# Interface mutations in an antibody Fv against a Hahella polyketide synthase protein

The starting design is an antibody Fv modelled with both variable domains, VH and VL, against a Hahella sequence annotated as "polyketide synthase modules and related protein", possibly a single domain of it. All structures and outcomes are model-based predictions, untested by experiment.

Target sequence: MKLEKEYIVSFILDRASELTKTSREQLIGDTALASIGVDSLYAVLICGRLEDHFGIEIEPILMFEHRTANEVADALLKMAQPV

Starting design: VH: DVQLQESGPSLVKPSQTLSLTCSVTGDSITGKYWSWIRKFPGNRLEYMGYVYSPVLTRYNPSLKSRISITRDTSKNQYYLDLNSVTTEDTATYYCANLRRGYWGQGTLVTVSA VL: DIVLTQSPATLSVTPGNSVSLSCRASQSVIILLHWYQQKSHESPRLLIKYASQLMSGIPSRFRGRGRGTRFRLSINSVETEDFGMYFCQQLASFPYTFGGGTKLEIK

Backbone model:
């Protein structure tokens, strides 16, 4: 319940908009984050914000292995499954 | 207020399995990465691996599948099993959460006949 | 595996003076580098998280800097309690390797 894909995606895009100074309305879940200026440093910073907001620990490699907010959110949801 | 404490035997015979427990108090182990690290004589530190969940673990390839790291959320503990030990596995073993900087006090395990 | 090379291996200093310790990575670790202090018979103590973030309870005389492959830990006005081993650890690429350490000792 606390981890919903739409919330995770929106959170990532908000942080990416803030860091890159890109207009938020230009960003969608399938936007390639590297194409708007999210480099490896910004990816690490976004990862830290995800950890703080959702209260779980996330390896930065999760941000490196995926191109889009949709892909990151899917990976995060998969690792957080209670099974 | 978070504390990690290693427990287990201090002496293990070659070819046996080294089994250690890390007891975590003051925080839940769910949603966090729980590591084992060892320090050899001569101050060399080796990262052994972590457990996050029953299906999300990673192990240092240098341990060649001899290693298993598991957890028990009902006891708030996680475990190290290292199979087929030799004298080269003599080290001080630490449990740790690297992101928060929590480390146990360490336990010396000697592998000797 | 990413190799971390720490230098110098031993650093002798008179209390009150300042020092700088080096950690060099064999490939970029971005900012994903921790600094630890370990005194005799104690566990490692995390001083600096992610290159430059001073951990709570660590004196402000400790400062980390660097990005990519070159990192430094500075101790301004070394105090007697600062003597011991210092390790860097990278968290960019599994396995999360450590440097060989720098021993900080009284001159």
């Amino acid at each position: 319940m606390k981890l919903e894909k739409e919330y995770i995606v929106s959170f990532i895009l908000d942080r990416a908009s803030e860091l890159t100074k890109t207009s938020r309305e230009q960003l969608i879940g399938d936007t390639a984050l590297a194409s708007i200026g999210v480099d490896s440093l910004y990816a690490v910073l976004i990862c830290g914000r995800l950890e703080d907001h959702f209260g779980i620990e996330i390896e930065p490699i999760l941000m490196f292995e995926h191109r889009t907010a949709n892909e990151v959110a899917d990976a995060l949801l998969k690792m957080a499954q209670p099974v | 207020d978070v504390q990690l404490q290693e427990s287990g035997p201090s002496l293990v015979k070659p070819s046996q399995t080294l089994s250690l427990t890390c007891s975590v108090t003051g925080d839940s182990i769910t949603g966090k990465y729980w590591s084992w690290i060892r320090k050899f004589p001569g101050n060399r530190l080796e990262y052994m691996g972590y457990v996050y969940s029953p299906v999300l673990t990673r192990y240092n390839p240098s341990l060649k599948s001899r290693i298993s790291i598991t957890r028990d959320t009902s006891k708030n503990q996680y475990y190290l099993d290292l199979n087929s030990v030799t004298t080269e596995d003599t080290a001080t073993y630490y449990c740790a959460n690297l992101r928060r900087g929590y480390w146990g006090q360490g336990t010396l395990v000697t592998v000797s006949a | 595996d990413i190799v971390l090379t720490q230098s110098p291996a031993t650093l002798s200093v008179t209390p009150g003076n300042s020092v700088s310790l080096s950690c060099r990575a064999s490939q970029s670790v971005i900012i994903l580098l921790h600094w630890y202090q370990q005194k005799s018979h104690e566990s490692p103590r995390l001083l600096i998280k992610y290159a430059s973030q001073l951990m709570s309870g660590i004196p402000s005389r400790f400062r980390g800097r660097g990005r990519g492959t070159r990192f430094r830990l500075s101790i301004n006005s070394v105090e007697t309690e600062d003597f011991g081993m210092y390790f860097c650890q990278q968290l960019a690429s599994f396995p999360y390797t450590f440097g060989g350490g720098t021993k900080l000792e009284i001159k």

Numbering runs sequentially along each chain and follows no antibody scheme.

VH faces an acidic target loop. VH Gly31, Tyr33, Asn97 and Arg100 make polar contacts with target Glu57, while VH Tyr50 and VL Tyr96 hydrogen-bond to target Glu59. VH Arg99 pairs with nearby target Glu51. In CDR-L1, VL Ile30, Ile31 and Leu32 cover a hydrophobic, helical surface formed by target Leu41, Val44, Pro60 and Phe64. Each step is compared with the parent sequence, the best design up to that point.

## The acidic loop and its neighbours

Step 1, VH p.Arg99His + VL p.Leu32Tyr, ranks lower than the starting design. Histidine replaces the salt bridge to target Glu51 with a hydrogen bond and loses the bond to the target Ile58 backbone. The tyrosine trades target Val44 for Ile61, and VL Ile31 loses its packing. Either the missing charge or the bulkier ring could be responsible.

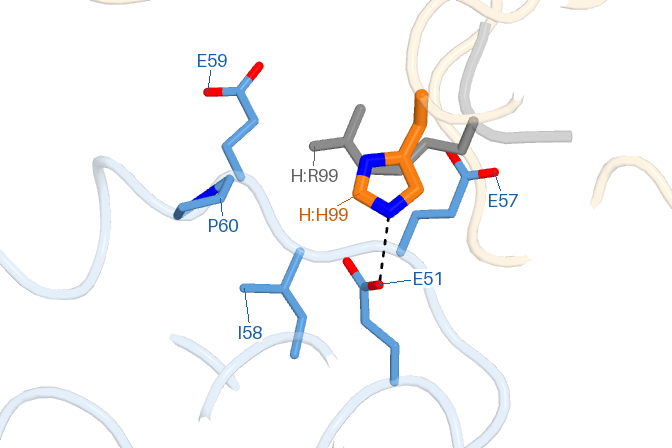
VH p.Arg99His, with the old side chain in gray, the new one in orange and target residues, including Glu51, Glu57 and Ile58, in blue. Throughout, dashed lines are the polar contacts of just the one model drawn; the text goes by what most predictions agree on, which may be fewer bonds.

In step 2, VH p.Tyr50Lys + VL p.Leu32Met also ranks lower. Lysine forms a salt bridge with target Glu59 in place of the tyrosine's hydrogen bond and packing. Methionine gives up target Phe64, and VH Tyr33 leaves target Ile58. The new charge pair apparently does not make up for the lost packing.

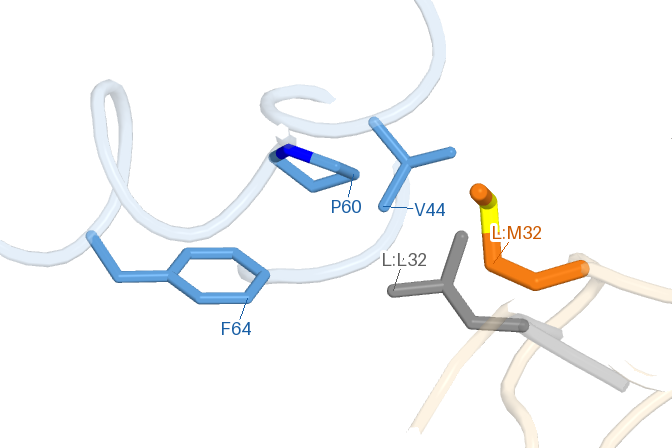
VL p.Leu32Met beside target Val44, Pro60 and Phe64.

Step 3 introduces VH p.Tyr33His + VH p.Leu56Ile, and the design ranks far lower. Histidine hydrogen-bonds to target Glu57 and Glu59 but no longer lies against Ile58 or Met79. The isoleucine also loses target Met79. This suggests that polar bonds alone cannot replace cover of the nonpolar residues around the glutamates.

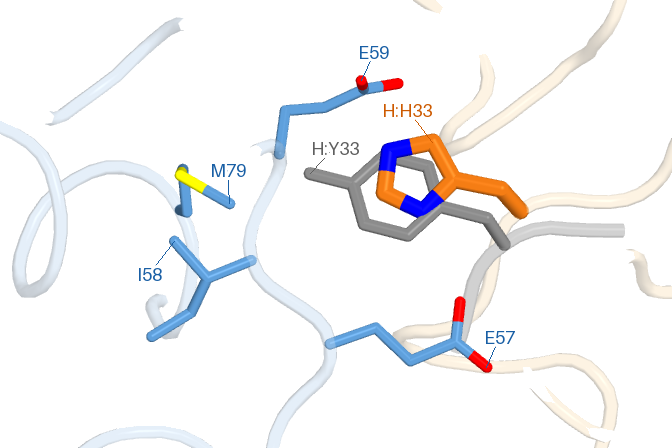
VH p.Tyr33His with target Glu57, Ile58, Glu59 and Met79.

Step 4, VH p.Tyr52Phe + VH p.Arg99Lys, ranks higher and becomes the parent sequence. Phenylalanine stays against target Met79, a nonpolar partner with little need for a hydroxyl. Lysine preserves the salt bridge to target Glu51 and the bond to the Ile58 backbone, while its packing shifts from Glu59 to Glu51. CDR-L1 gains contact with target Ile61 but loses some at Ser40 and Leu41. Neither mutation can be credited separately.

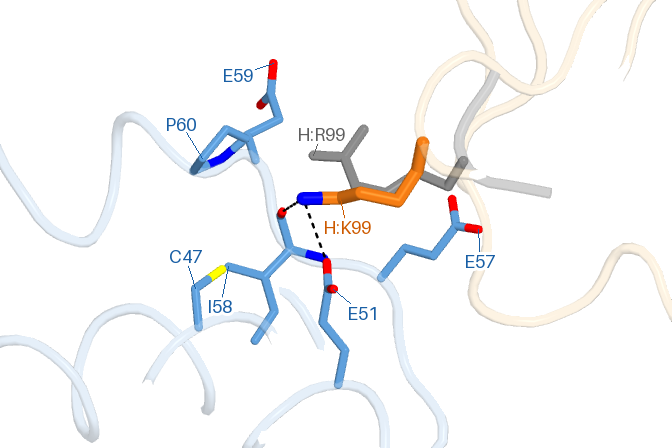
VH p.Arg99Lys among target Glu51, Glu57, Ile58 and Glu59.

With VH p.Tyr33His + VH p.Lys99Val, step 5 ranks far lower. The complex cannot be placed reliably, so the new contacts are unknown. Valine can reproduce neither the lysine's salt bridge nor its side-chain hydrogen bond, and losing these along with the tyrosine plausibly undermines the hold on the acidic loop.

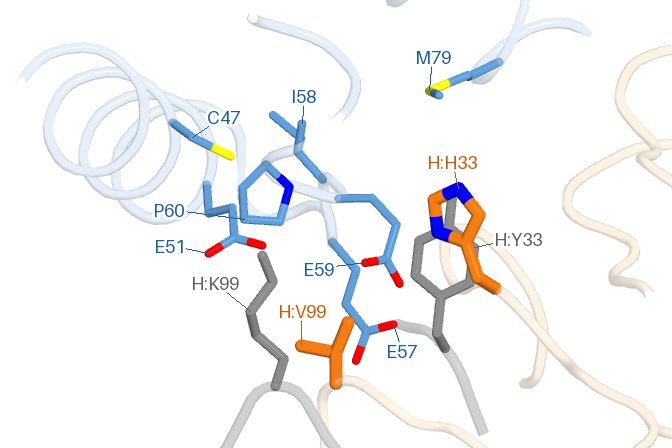
VH p.Tyr33His + VH p.Lys99Val, shown with target Glu51, Glu57, Ile58, Glu59 and Met79.

## CDR-H1 and the loop's nonpolar residues

Step 6 combines VH p.Gly31Leu + VL p.Gln53Met and ranks higher, so both are carried forward. Leucine retains the glycine's main-chain hydrogen bond with target Glu57 and adds a side chain against Ile56. Methionine, like the glutamine before it, only grazes target Leu41 and Val44, and now Leu45. The added hydrophobic packing is a plausible explanation, although the two mutations are not tested apart.

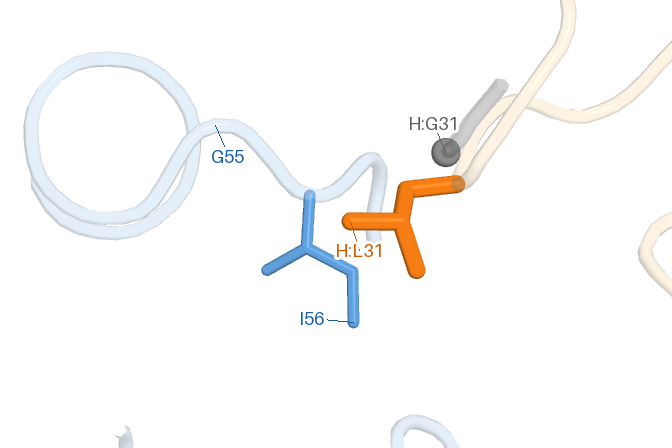
VH p.Gly31Leu next to target Gly55 and Ile56.

VH p.Tyr33Met + VH p.Leu56Ile, in step 7, ranks lower than the new parent sequence. Methionine keeps the backbone bond to target Glu57 but loses Ile58 and Met79. VH residue 56 is marginal before and after. A salt bridge appears between VH Arg58 and target Glu59, yet it seems not to offset the loss of the aromatic ring.

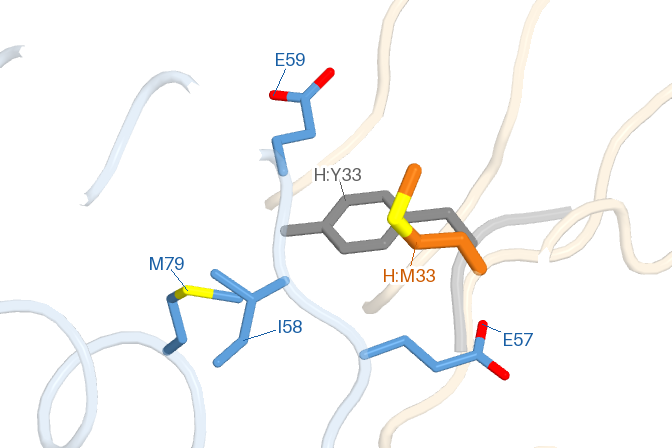
VH p.Tyr33Met facing target Glu57, Ile58, Glu59 and Met79.

Step 8, VH p.Tyr33Phe + VH p.Arg58Lys, ranks about level, and the parent sequence stays. Phenylalanine still rests on target Glu57, Ile58 and Glu59, though not Met79, and lysine drops only a faint contact with Glu59. Set beside histidine and methionine, this suggests that a ring reaching target Ile58 matters more than the tyrosine hydroxyl.

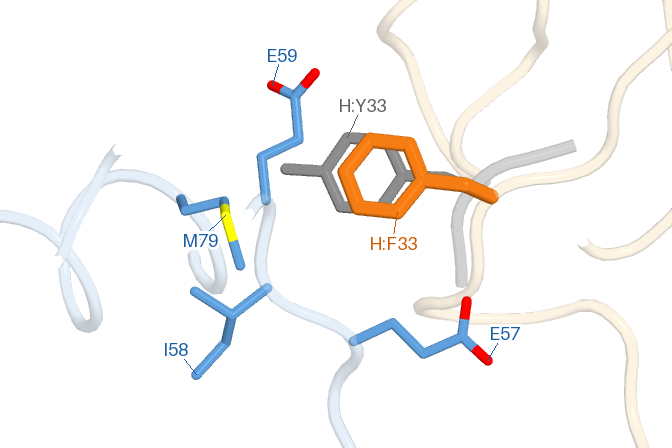
VH p.Tyr33Phe alongside target Glu57, Ile58, Glu59 and Met79.

## The VL loops and the helical surface

In step 9, VL p.Leu32Ile + VL p.Leu91Gly ranks far lower. Isoleucine keeps target Pro60 and Phe64 but loses Ile61, while glycine removes a side chain that only brushed the target. VH Tyr50 also loses its hydrogen bond and packing with target Glu59, although VH Arg58 gains a salt bridge to target Glu65. The leucines may therefore help position the wider interface.

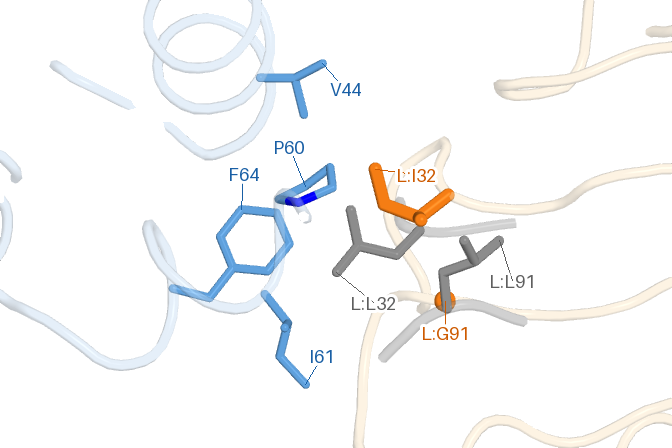
VL p.Leu32Ile + VL p.Leu91Gly with target Val44, Pro60, Ile61 and Phe64.

Step 10 makes VH p.Leu56Glu + VL p.Ile31Thr, again ranking far lower. Glutamate replaces a slight contact with target Met79 by a negative charge near target Glu59. Threonine only skims target Ser40 and Val44, where isoleucine was packed. Charge repulsion and reduced hydrophobic contact probably both contribute.

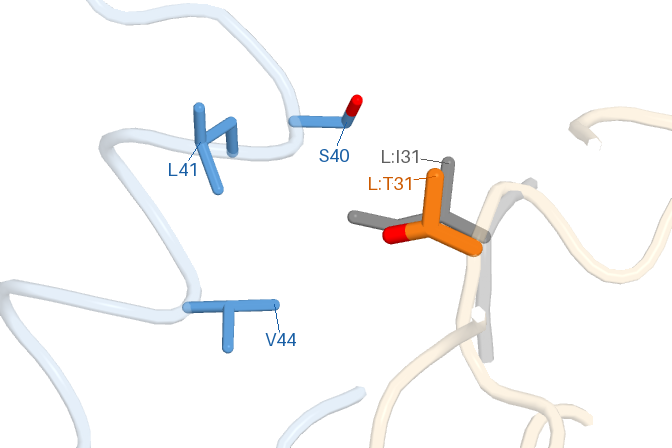
VL p.Ile31Thr near target Ser40, Leu41 and Val44.

VL p.Ile31Val + VL p.Tyr96Thr ranks lower in step 11. Valine exchanges target Val44 for Leu41, and VL Met53 settles against target Leu45. The short threonine loses the tyrosine's hydrogen bond to target Glu59, and VH Tyr50 stops packing against that glutamate. Reduced engagement of target Glu59 is a likely cost.

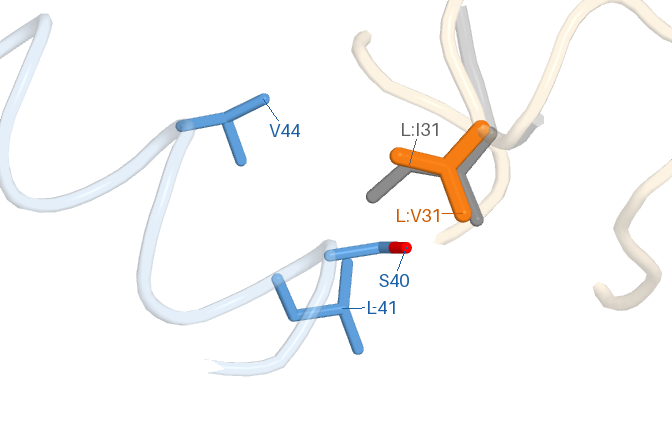
VL p.Ile31Val beside target Ser40, Leu41 and Val44.

## The rim and centre of the interface

Step 12, VH p.Thr30Ile + VH p.Leu31Arg, leaves the ranking essentially unchanged and is not kept. VH residue 30 has no stable target contact in either form. Arginine preserves the packing on target Ile56 and the main-chain bond with Glu57, and adds a hydrogen bond to the Gly55 backbone. Its aliphatic stem may stand in for leucine.

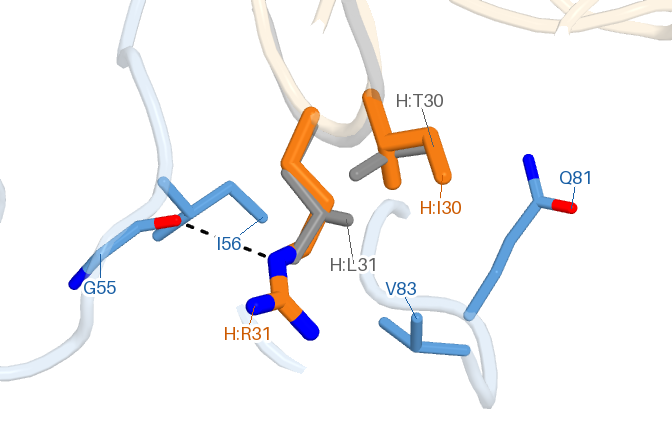
VH p.Thr30Ile + VH p.Leu31Arg with target Gly55, Ile56, Gln81 and Val83.

Step 13 pairs VH p.Tyr33His + VL p.Ala92Leu and ranks lower. Histidine again hydrogen-bonds to target Glu57 while losing Ile58 and Met79. The new leucine packs against target Ile61, but VL Leu32 loses that same contact, so little seems gained. Histidine has now accompanied a lower rank with three different partners, which points to a poor fit at VH position 33.

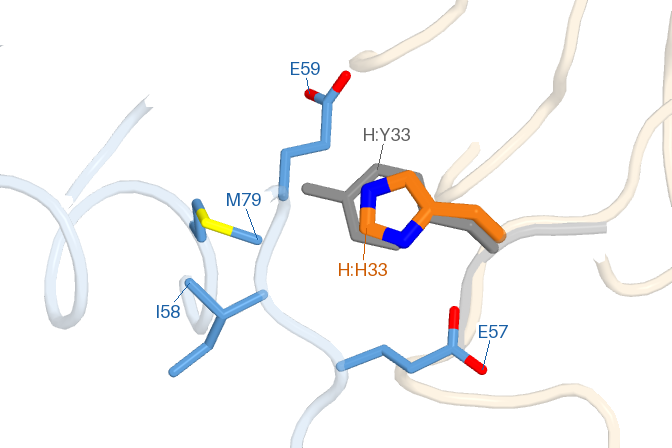
VH p.Tyr33His among target Glu57, Ile58, Glu59 and Met79.

In step 14, VH p.Arg100Lys + VL p.Ile31Arg ranks about the same as the parent sequence, which is retained. Lysine loses the salt bridge to target Glu57, while the VL arginine keeps target Ser40 and Val44 and adds Leu41. A loss and a gain may cancel, or both may be minor.

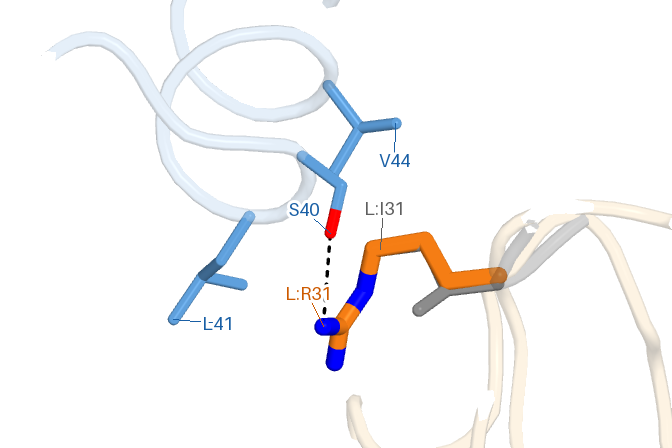
VL p.Ile31Arg facing target Ser40, Leu41 and Val44.

With VH p.Leu31Phe + VL p.Leu32Val, step 15 ranks far lower. Phenylalanine keeps target Ile56 and reaches Ala80. The smaller valine gains target Val44 but loses Ile61 and Phe64. Among other shifts, VH Tyr33 leaves target Met79 and VL Tyr50 leaves target Pro60. Shortening VL residue 32 is a plausible cause, although the bulky phenylalanine could also disturb the fit.

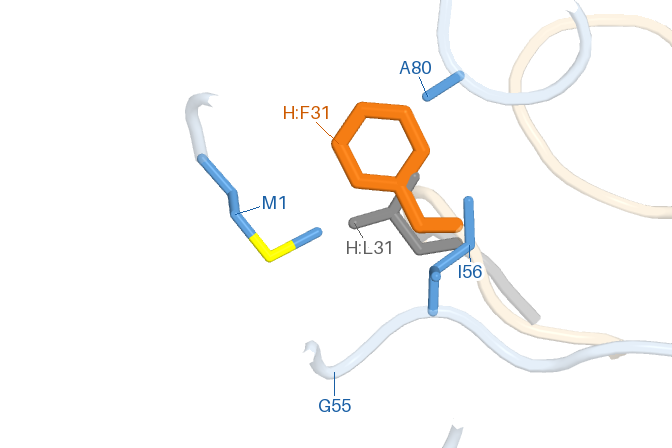
VH p.Leu31Phe near target Met1, Gly55, Ile56 and Ala80.

Step 16, VH p.Lys32Arg + VL p.Tyr50Gln, ranks higher and is adopted. Arginine lies against target Glu57, as lysine did, and adds a hydrogen bond to the Gly55 backbone. Glutamine gives up the tyrosine's packing on target Val44 and Pro60. Meanwhile VL Ile30 gains target Ser40, Leu41 and Val44, and VH Phe52, VL Ile31 and VL Leu32 shed some packing. The benefit may come from the new hydrogen bond, the reseating of CDR-L1, or both.

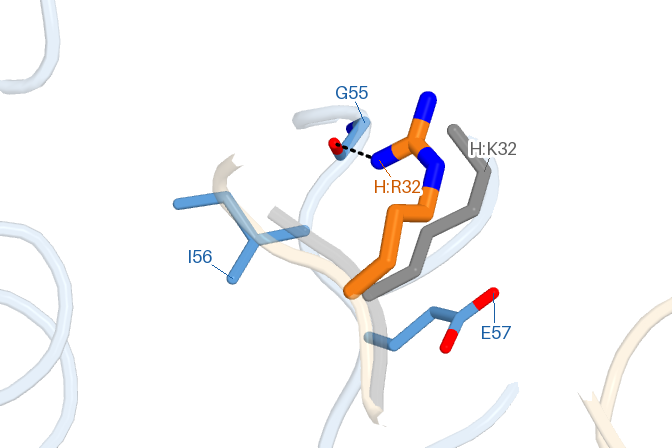
VH p.Lys32Arg beside target Gly55, Ile56 and Glu57.

## The complete interface

The best design is that of step 16, which ranks far higher than the start and has a confidently predicted interface. It carries VH p.Gly31Leu + p.Lys32Arg + p.Tyr52Phe + p.Arg99Lys and VL p.Tyr50Gln + p.Gln53Met.

Final design: VH: DVQLQESGPSLVKPSQTLSLTCSVTGDSITLRYWSWIRKFPGNRLEYMGYVFSPVLTRYNPSLKSRISITRDTSKNQYYLDLNSVTTEDTATYYCANLKRGYWGQGTLVTVSA VL: DIVLTQSPATLSVTPGNSVSLSCRASQSVIILLHWYQQKSHESPRLLIKQASMLMSGIPSRFRGRGRGTRFRLSINSVETEDFGMYFCQQLASFPYTFGGGTKLEIK

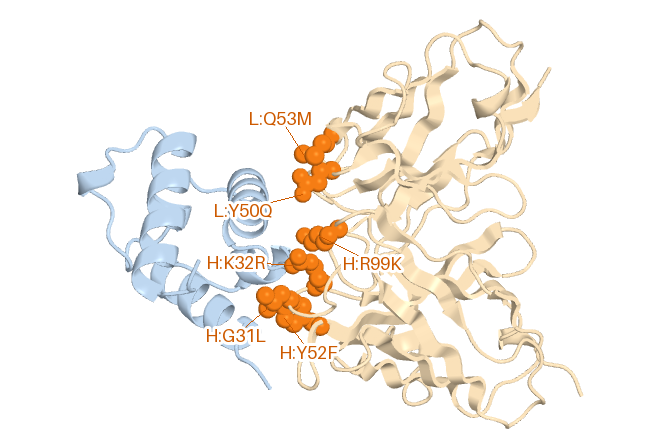
The final complex, with the target in pale blue, the binder in pale orange and side chains that differ from the start as orange spheres.

The predictions favor a binder that satisfies the target's glutamates while covering the nonpolar residues around them. VH position 33 suits tyrosine or phenylalanine, spanning target Glu57, Ile58 and Glu59. VH position 99 suits a long cationic side chain that reaches target Glu51 and the Ile58 backbone. Tyrosines at VH 50 and VL 96 hold target Glu59. At the rim, the favored designs place leucine or arginine at VH 31 against target Ile56, arginine at VH 32 toward target Gly55, and phenylalanine at VH 52 on target Met79.

On the helical surface, the predictions favor side chains with ample aliphatic surface at VL 30 and 31, and leucine at VL 32, where every replacement tried belongs to a lower-ranking design. Because all mutations come in pairs, these preferences remain inferences. The changes to avoid appear to be histidine or methionine at VH 33, loss of the positive charge at VH 99, small residues at VL 91 or 96, and an acidic side chain near target Glu59.